The target is the TOBE domain-containing protein from unclassified Zunongwangia.

Target sequence: MNTLKGEISAIHSSGSLSMLSILVKGLQLKVIVVETPETASYLRTGKEINLLFKETEVILACGPFSAISIENRIPGTIIKILQGELLSEIKISTLQGEITAVIANTAIEELQLSKNTEVIVMVKSNEIMLSE

Starting binder sequence: NNKEREKEKRETKKYIKLVKKQIKKAKKAIKEKEKMLASGKVKGAEKTQIEIELAMLKALLGSYQWFLKSFKAKLASL

Predicted starting complex, target first:
């Protein structure tokens, strides 16, 4: 389980959903929740909050790419690869914290990922859970 | 050691409680949106907005159910 710590910096609500902007060590991350300021008292700007997301929901990109719709993009460097038979566990160092990804071996080969490769860690706003 | 294991148990139980609340909220919101669509009273751009919201609510529900399964498995291993 990945955990980052940040502060709620903006809240935009529609219906039963809220899109949150969360400041994590200089980077704005987006999280969508099934709560509004009217239904959850913790939804306030300035609130310290933990962001939780699974290693299997992390996408890695490297090299130049066209625009992409994934809201959360965290620059980092691969520091370790623990190879399995089909999947590998990848440790990425970022300014926001260490992030673990579980990536298919075929993708690692295609992207030529190795220790010290610079990557962009990506995670969708609907794959992040909040904890106070 | 036992202190670290007990801390991890407490955190995992906290996460289980939190995600169960999110599942309940998501299910309630889904029911409400499905009722609105079934009424036939919502049309045009408003219907489209509710359909988009419903798709996201179902995605969030699926994500929360996966978190719950993961936290329960972790707790059982501790």
């Amino acid at each position: 389980m990945n955990t980052l710590k940040g502060e709620i910096s903006a809240i935009h609500s529609s219906g039963s959903l809220s899109m949150l902007s969360i400041l994590v060590k200089g980077l704005q991350l987006k999280v969508i929740v099934v709560e509004t300021p009217e239904t959850a008292s913790y939804l306030r700007t300035g609130k310290e909050i933990n962001l939780l997301f699974k290693e299997t929901e992390v996408i890695l990109a490297c090299g130049p790419f066209s625009a992409i719709s994934i809201e959360n993009r965290i620059p980092g460097t691969i520091i370790k690869i623990l190879q399995g038979e089909l999947l590998s566990e990848i440790k990425i160092s970022t300014l926001q914290g260490e992030i673990t990804a579980v990536i298919a071996n075929t993708a690692i080969e295609e992207l030529q990922l190795s220790k010290n490769t610079e990557v962009i860690v990506m995670v969708k706003s609907n794959e992040i859970m909040l904890s106070e | 050691n036992n202190k670290e294991r007990e801390k991890e148990k407490r955190e995992t139980k906290k996460y289980i409680k939190l995600v169960k609340k999110q599942i309940k909220k998501a299910k309630k919101a889904i029911k409400e949106k499905e009722k609105m669509l079934a009424s036939g009273k919502v049309k045009g751009a408003e219907k489209t907005q509710i359909e988009i919201e419903l798709a996201m609510l179902k995605a969030l529900l699926g994500s929360y159910q996966w978190f719950l399964k993961s936290f329960k498995a972790k707790l059982a291993s501790l």

Every structure and every binding outcome described here was computed, not measured in a laboratory.

## Leu18 and Gln22

Does L18I + Q22K, on the binder's first helix, improve predicted binding over the parent, meaning the best design so far (here, the starting binder)?

Yes, binding is predicted to improve, and this variant becomes the parent. Residue 18 touches the target's Met129 and Ser131 both before and after. Residue 22 changes more: Gln22 hydrogen-bonds to the target's Glu35, while Lys22 forms a salt bridge with it, hydrogen-bonds to Tyr42 and reaches Met129. A positive charge facing Glu35 is a likely reason for the gain, although the two mutations are not tested apart.

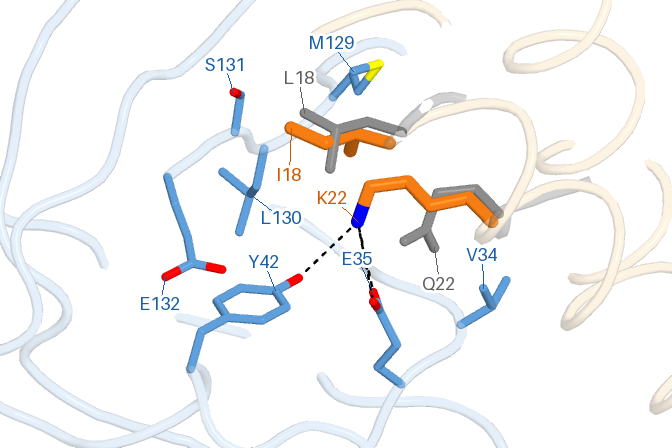
L18I + Q22K near target residues Val34, Glu35, Tyr42 and Met129 to Glu132, with the old side chains gray, the new ones orange and the target's residues blue. Dashes in these pictures mark polar contacts in a single prediction; the description keeps to bonds found in a majority of the models.

## Glu53 and Tyr64

Evaluate the effect of E53T + Y64A, both on the binder's second helix, on the predicted affinity for the target.

Predicted affinity decreases by a large margin, so the parent stays. In the parent, Glu53 lies against the target's Gly15 and Leu17 and hydrogen-bonds to the backbone of Ser16; Thr53 keeps only the Leu17 contact. Tyr64 rests on Val34, and Ala64 has no steady contact. Both new side chains are smaller, which probably explains the lost contacts, but the pair cannot show which loss matters more.

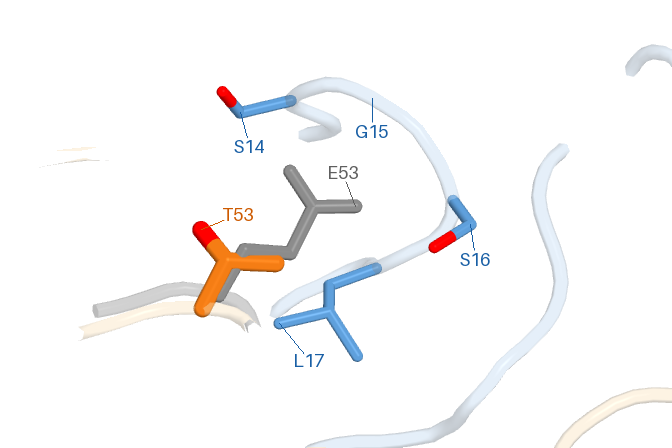
E53T beside target residues Ser14, Gly15, Ser16 and Leu17.

## Glu32

Kindly say what you would expect E32K, near the end of the first helix, to do to the strength of binding, if anything.

Probably nothing: the variant is predicted to bind about as well as the parent, which is kept. Neither Glu32 nor Lys32 has a steady contact with the target, so even a full reversal of charge has little to act on. Elsewhere, the binder's Leu57 loses its contact with the target's Val34 in the model, with no clear cost.

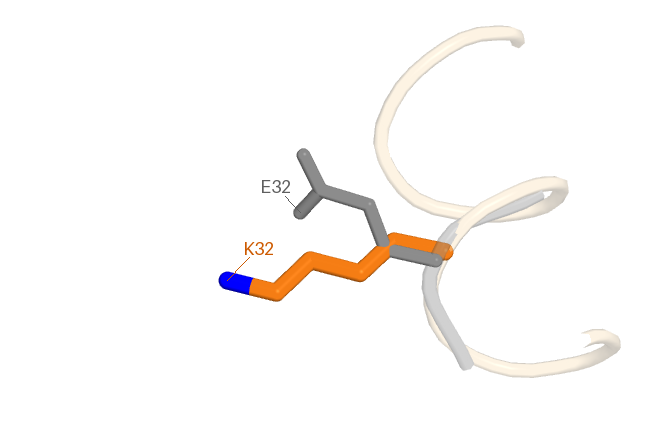
E32K, with no target residue close enough to be drawn.

## Met56 and Phe67

Does M56Q + F67Y, on the second helix, improve predicted binding to the target?

No, it makes predicted binding far worse, and the parent stays. Met56 sits among the target's Leu17, Ile32 and Asn126; Gln56 keeps only Leu17. Tyr67 still touches Met1, Phe53, Lys54 and Met129, and it gains hydrogen bonds to the backbone of Leu52, Lys54 and Glu127. Those added bonds do not rescue the variant. Placing polar groups where the parent has hydrophobic ones is a plausible cause, but the two mutations' shares are unknown.

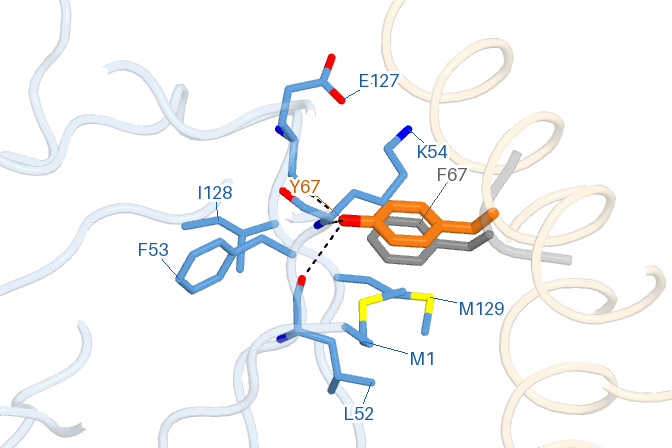
F67Y among target residues Met1, Leu52, Phe53, Lys54, Glu127, Ile128 and Met129.

## Trp66

Evaluate the effect of W66R, on the second helix, on the binder's predicted affinity for the target.

Predicted affinity increases, and the variant becomes the new parent. Trp66 only grazes the target's Lys54. Arg66 also lies near Lys54, an unfavorable pairing of like charges, but it forms a salt bridge with Glu127. That attraction probably outweighs the repulsion. Nearby, the binder's Ser63 gains a hydrogen bond to the backbone of Asn126, and Phe67 now touches Glu127 and Ile128.

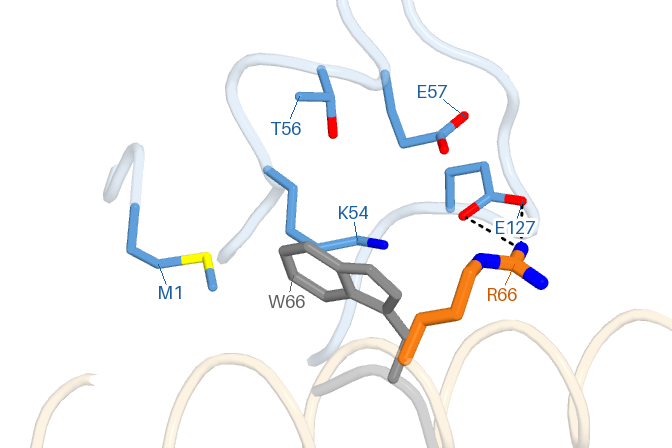
W66R near target residues Met1, Lys54, Thr56, Glu57 and Glu127.

## Val19 and Glu32

Kindly say what you would expect V19A + E32K, both on the first helix, to do to the strength of binding, if anything.

Probably nothing: predicted binding is about the same, and the parent stays. Val19 rests on the target's Met129, which the smaller Ala19 only just reaches. The binder's Tyr64 gains a contact with Met129, which may make up for the difference. Residue 32 has no steady contact in either form, as before.

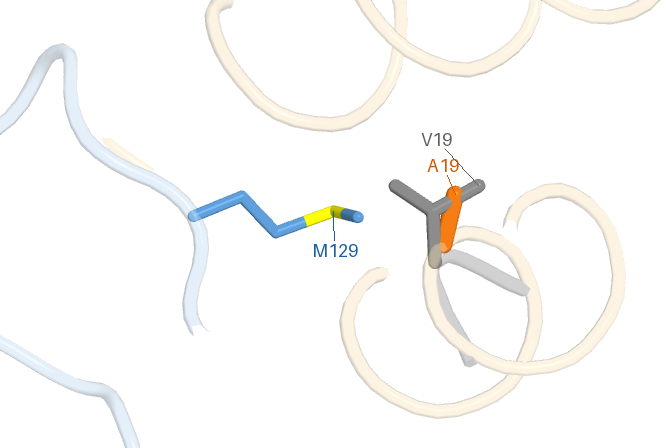
V19A beside target residue Met129.

## Lys14, Leu57, Leu60 and Ser70

Does K14R + L57Y + L60H + S70I, one mutation on the first helix and three on the second, improve predicted binding?

No, it makes predicted binding far worse, and the parent stays. Some contacts look better: Arg14 hydrogen-bonds to the backbone of the target's Glu132, and Ile70 touches Met1 and Lys54. Tyr57, however, gives up Leu17 for Ser16 and a hydrogen bond to the backbone of Val34. His60 swaps its contact with Ile32 for a hydrogen bond to that residue's backbone. Losing hydrophobic contact at 57 and 60 may be the reason, but four mutations together leave this open.

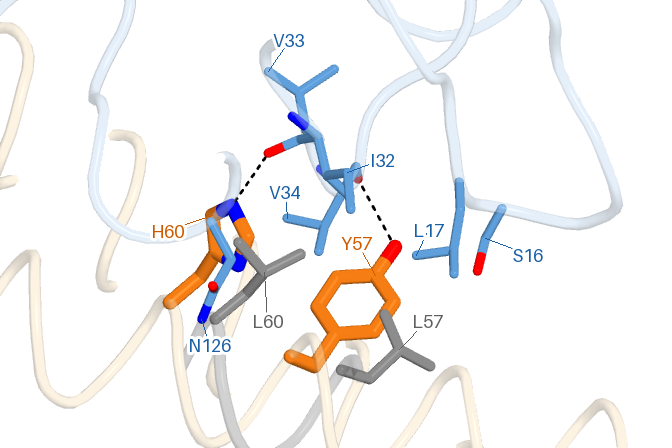
L57Y + L60H near target residues Ser16, Leu17, Ile32, Val33, Val34 and Asn126.

## Met56 and Arg66

Evaluate the effect of M56S + R66Y, on the second helix, on the predicted affinity for the target.

Predicted affinity decreases sharply, and the parent stays. Met56 fills the space beside the target's Leu17, Ile32 and Asn126, whereas the small Ser56 just brushes Leu17. Tyr66 rests on Lys54 but lacks the charge that lets Arg66 pair with Glu127. Either loss could contribute, and this variant does not separate them.

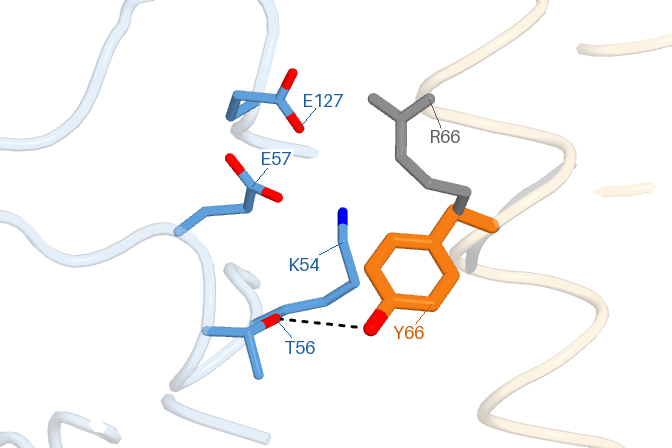
R66Y near target residues Lys54, Thr56, Glu57 and Glu127.

## Val19 and Ala26

Kindly say what you would expect V19W + A26W, on the first helix, to do to the strength of binding, if anything.

Probably weaken it, and by a lot; the parent stays. Val19 touches the target's Met129, and Ala26 lies at the edge of contact with Val34. The model cannot settle on a position for either tryptophan. Their bulk may simply not fit here, though without a dependable placement the contacts cannot confirm it.

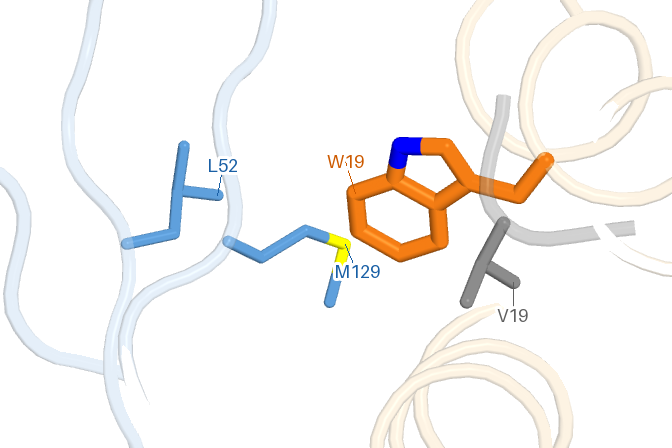
V19W near target residues Leu52 and Met129.

## Phe67

Does F67Y, this time by itself, improve predicted binding to the target?

No, it makes predicted binding worse, and the parent stays. Phe67 touches Met1, Leu52, Phe53, Lys54, Glu127, Ile128 and Met129. Tyr67 keeps four of these contacts and hydrogen-bonds to the backbone of Leu52 and Glu127. The ring remains, so the likely problem is the added polar hydroxyl in a largely hydrophobic setting. The drop is smaller than when F67Y came with M56Q, which hints that the change at 56 also cost something, although the parent was different then.

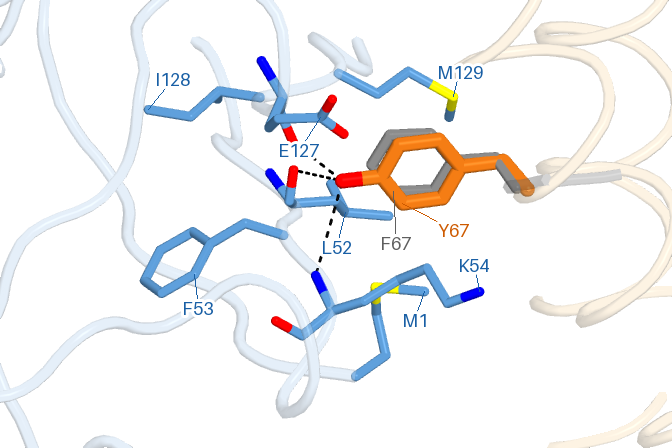
F67Y among target residues Met1, Leu52, Phe53, Lys54, Glu127, Ile128 and Met129.

## Asn1

Evaluate the effect of N1S, in the loop at the start of the binder, on its predicted affinity for the target.

There is no discernible effect on predicted affinity, and the parent stays. Neither Asn1 nor Ser1 has a steady contact with the target, so a swap between two small polar residues has little to change.

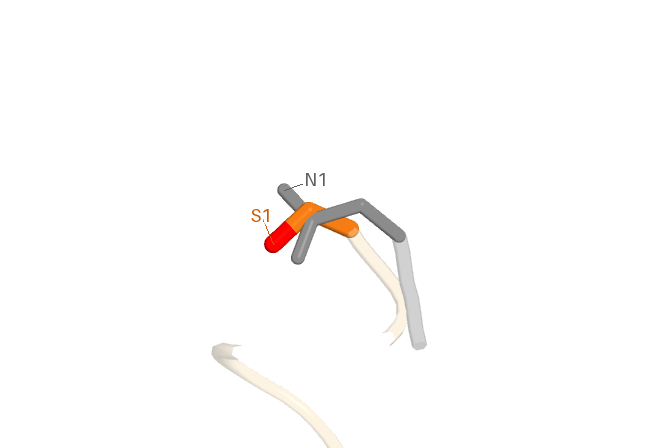
N1S, with no target residue close enough to be drawn.

## Val19, Lys25, Leu57 and Phe67

Kindly say what you would expect V19M + K25V + L57E + F67Y, two mutations on each helix, to do to the strength of binding, if anything.

Probably weaken it greatly; the parent stays. Met19 still touches the target's Met129, and Glu57 still touches Leu17 and Val34. Val25, being uncharged, cannot keep the salt bridge that Lys25 makes with Glu35. Tyr67 loses Leu52, Ile128 and Met129, and F67Y is already predicted to be harmful alone. The larger drop here suggests further harm from the other mutations, without showing which.

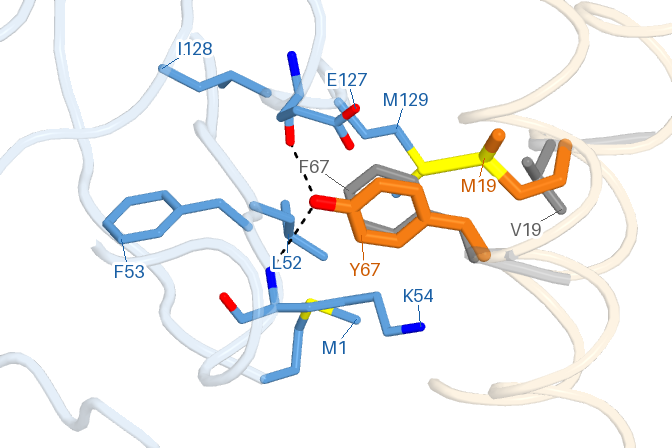
V19M + F67Y near target residues Met1, Leu52, Phe53, Lys54, Glu127, Ile128 and Met129.

## Tyr15, Ala29, Leu60 and Phe67

Does Y15L + A29L + L60I + F67E, two mutations on each helix, improve predicted binding?

No, it makes predicted binding far worse, and the parent stays. Leu15 keeps the target's Leu52 but loses Ser131, Leu29 gains Ser16, and Ile60 holds all of Leu60's contacts. The broadest loss is at 67, where Glu67 retains only Met1 and Lys54. A charged side chain is a poor stand-in for an aromatic one among hydrophobic neighbors, so F67E is a likely contributor, though not an isolated one.

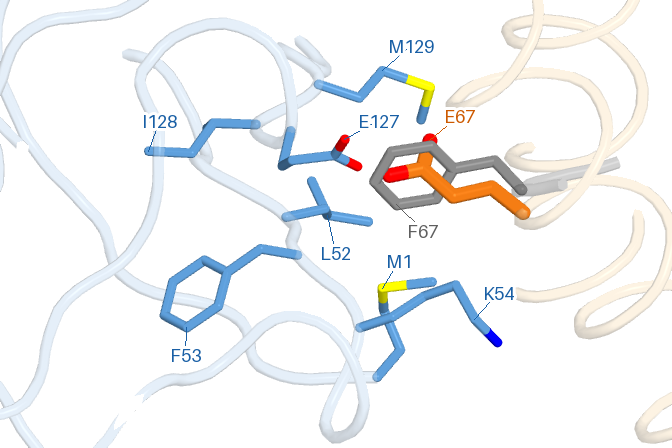
F67E among target residues Met1, Leu52, Phe53, Lys54, Glu127, Ile128 and Met129.

## Ile18, Val19, Glu32 and Lys33

Evaluate the effect of I18E + V19A + E32K + K33Y, all on the first helix, on the predicted affinity for the target.

Predicted affinity increases, and this variant becomes the parent. Ile18 touches Met129 and Ser131; Glu18 gives up Met129 but hydrogen-bonds to Ser131 and to the backbone of Glu132, despite the like charge of Glu132 itself. Tyr33 adds a hydrogen bond to the backbone of Ser16, which Lys33 only skims. Ala19 still meets Met129, and Lys32 touches nothing steadily. Since V19A + E32K was roughly neutral earlier, the gain probably comes from 18, 33 or both.

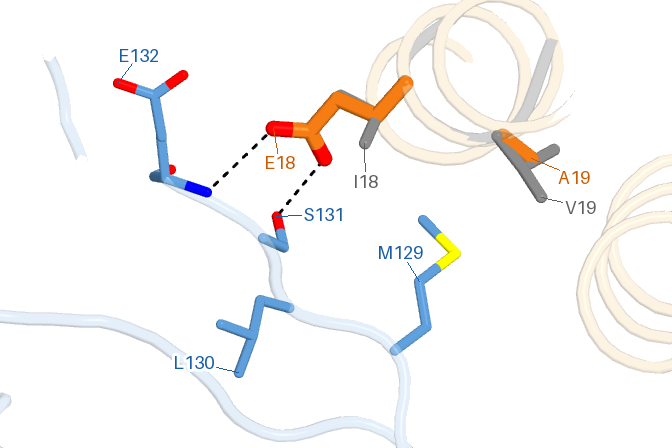
I18E + V19A near target residues Met129, Leu130, Ser131 and Glu132.

## Phe67 again

Kindly say what you would expect F67I to do to the strength of binding, if anything.

Probably nothing: predicted binding is about the same, and the parent stays. Ile67 keeps Met1, Lys54 and Met129 but loses Leu52, Phe53, Glu127 and Ile128. Isoleucine is still large and hydrophobic, which may be why the shorter contact list costs so little.

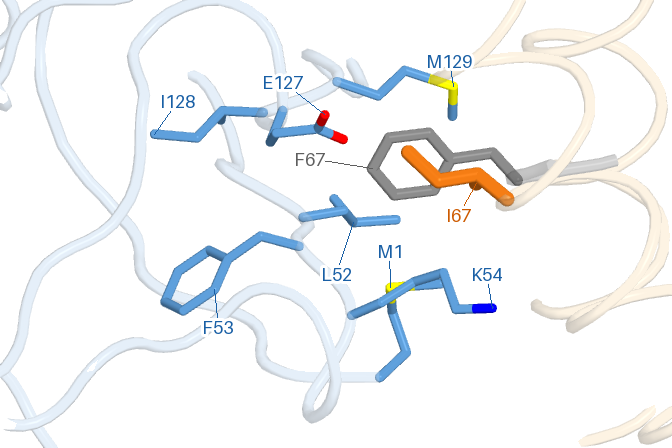
F67I among target residues Met1, Leu52, Phe53, Lys54, Glu127, Ile128 and Met129.

## Leu57 and Phe67

Does L57H + F67V, on the second helix, improve predicted binding to the target?

No, it makes predicted binding worse, and the parent stays. His57 keeps Leu17 and Val34 and adds contact and a hydrogen bond with Ser16. Val67 touches only Met1 and Met129. Valine is hydrophobic but smaller than phenylalanine or isoleucine, so it may fill this site too poorly; a cost from His57 cannot be excluded.

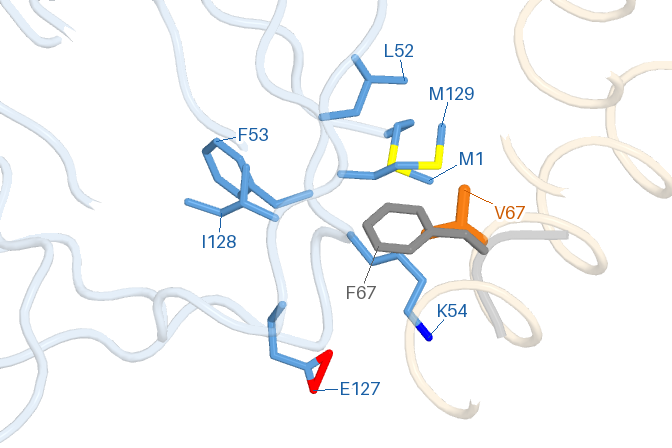
F67V among target residues Met1, Leu52, Phe53, Lys54, Glu127, Ile128 and Met129.

## Ala19 and Gln49

Evaluate the effect of A19K + Q49H, one mutation on each helix, on the predicted affinity for the target.

Predicted affinity decreases by a large margin, and the parent stays. Lys19 still touches Met129, but the binder's Lys22 and Tyr64 both lose their contacts with that residue. Gln49 hydrogen-bonds to the target's Ser14, while His49 has no steady contact. The lost hydrogen bond and a new charge beside Met129 are both possible causes, and the variant does not tell them apart.

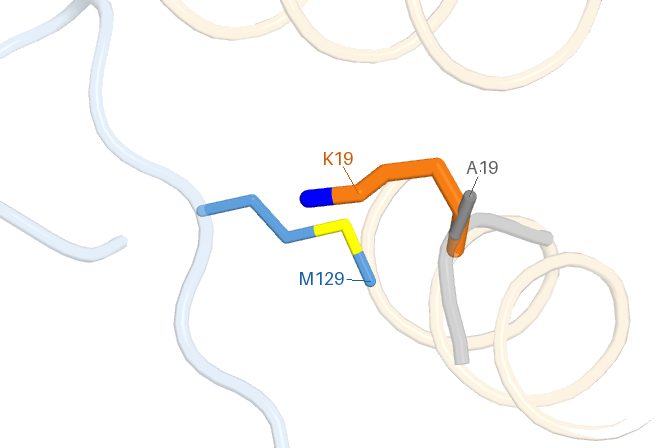
A19K beside target residue Met129.

## The final design

The best design is the variant carrying I18E + V19A + E32K + K33Y on top of the earlier Q22K and W66R. It is predicted to bind far better than the starting binder.

Final binder sequence: NNKEREKEKRETKKYIKEAKKKIKKAKKAIKKYEKMLASGKVKGAEKTQIEIELAMLKALLGSYQRFLKSFKAKLASL

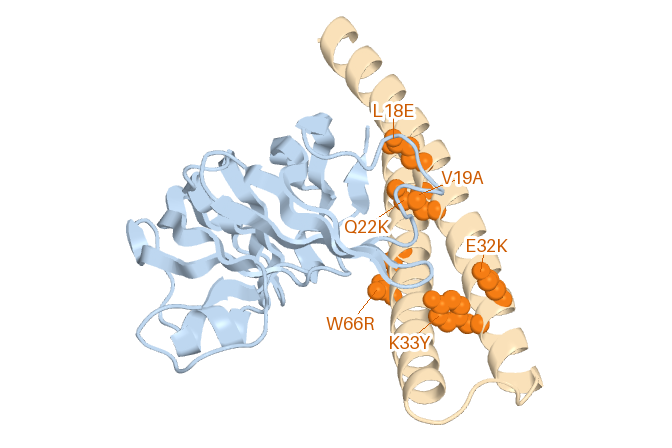
The whole final complex, with the target pale blue, the binder pale orange and the side chains that differ from the start shown as orange spheres.

## What this target wants from a binder

The predictions favor a hydrophobic core on the second helix with charged and polar contacts around it. Position 67 is the best tested: it wants a large hydrophobic side chain. Phenylalanine and isoleucine score alike, tyrosine alone is worse, and valine and glutamate appear only in losing combinations. Met56, Leu57 and Leu60 meet Leu17, Ile32 and Val34 of the target; polar replacements there appear only in losing variants, always alongside other mutations.

Around that core, charge should match the target. Arginine at 66 faces Glu127 and is supported by a single mutation. Lysines at 22 and 25 face Glu35, with less certain support. Polar side chains at 18, 33, 49 and 53 can hydrogen-bond around Ser14 to Ser16 and Ser131 to Glu132, though none of these positions was tested alone.

At 19, beside Met129, a small side chain appears sufficient, while tryptophan, methionine and lysine occur only in variants that do far worse. Positions 1 and 32 lie away from the target and seem free to vary. The main things to avoid are polar or charged groups at 67, shrinking the side chains of the core, and giving up the salt bridges to Glu35 and Glu127.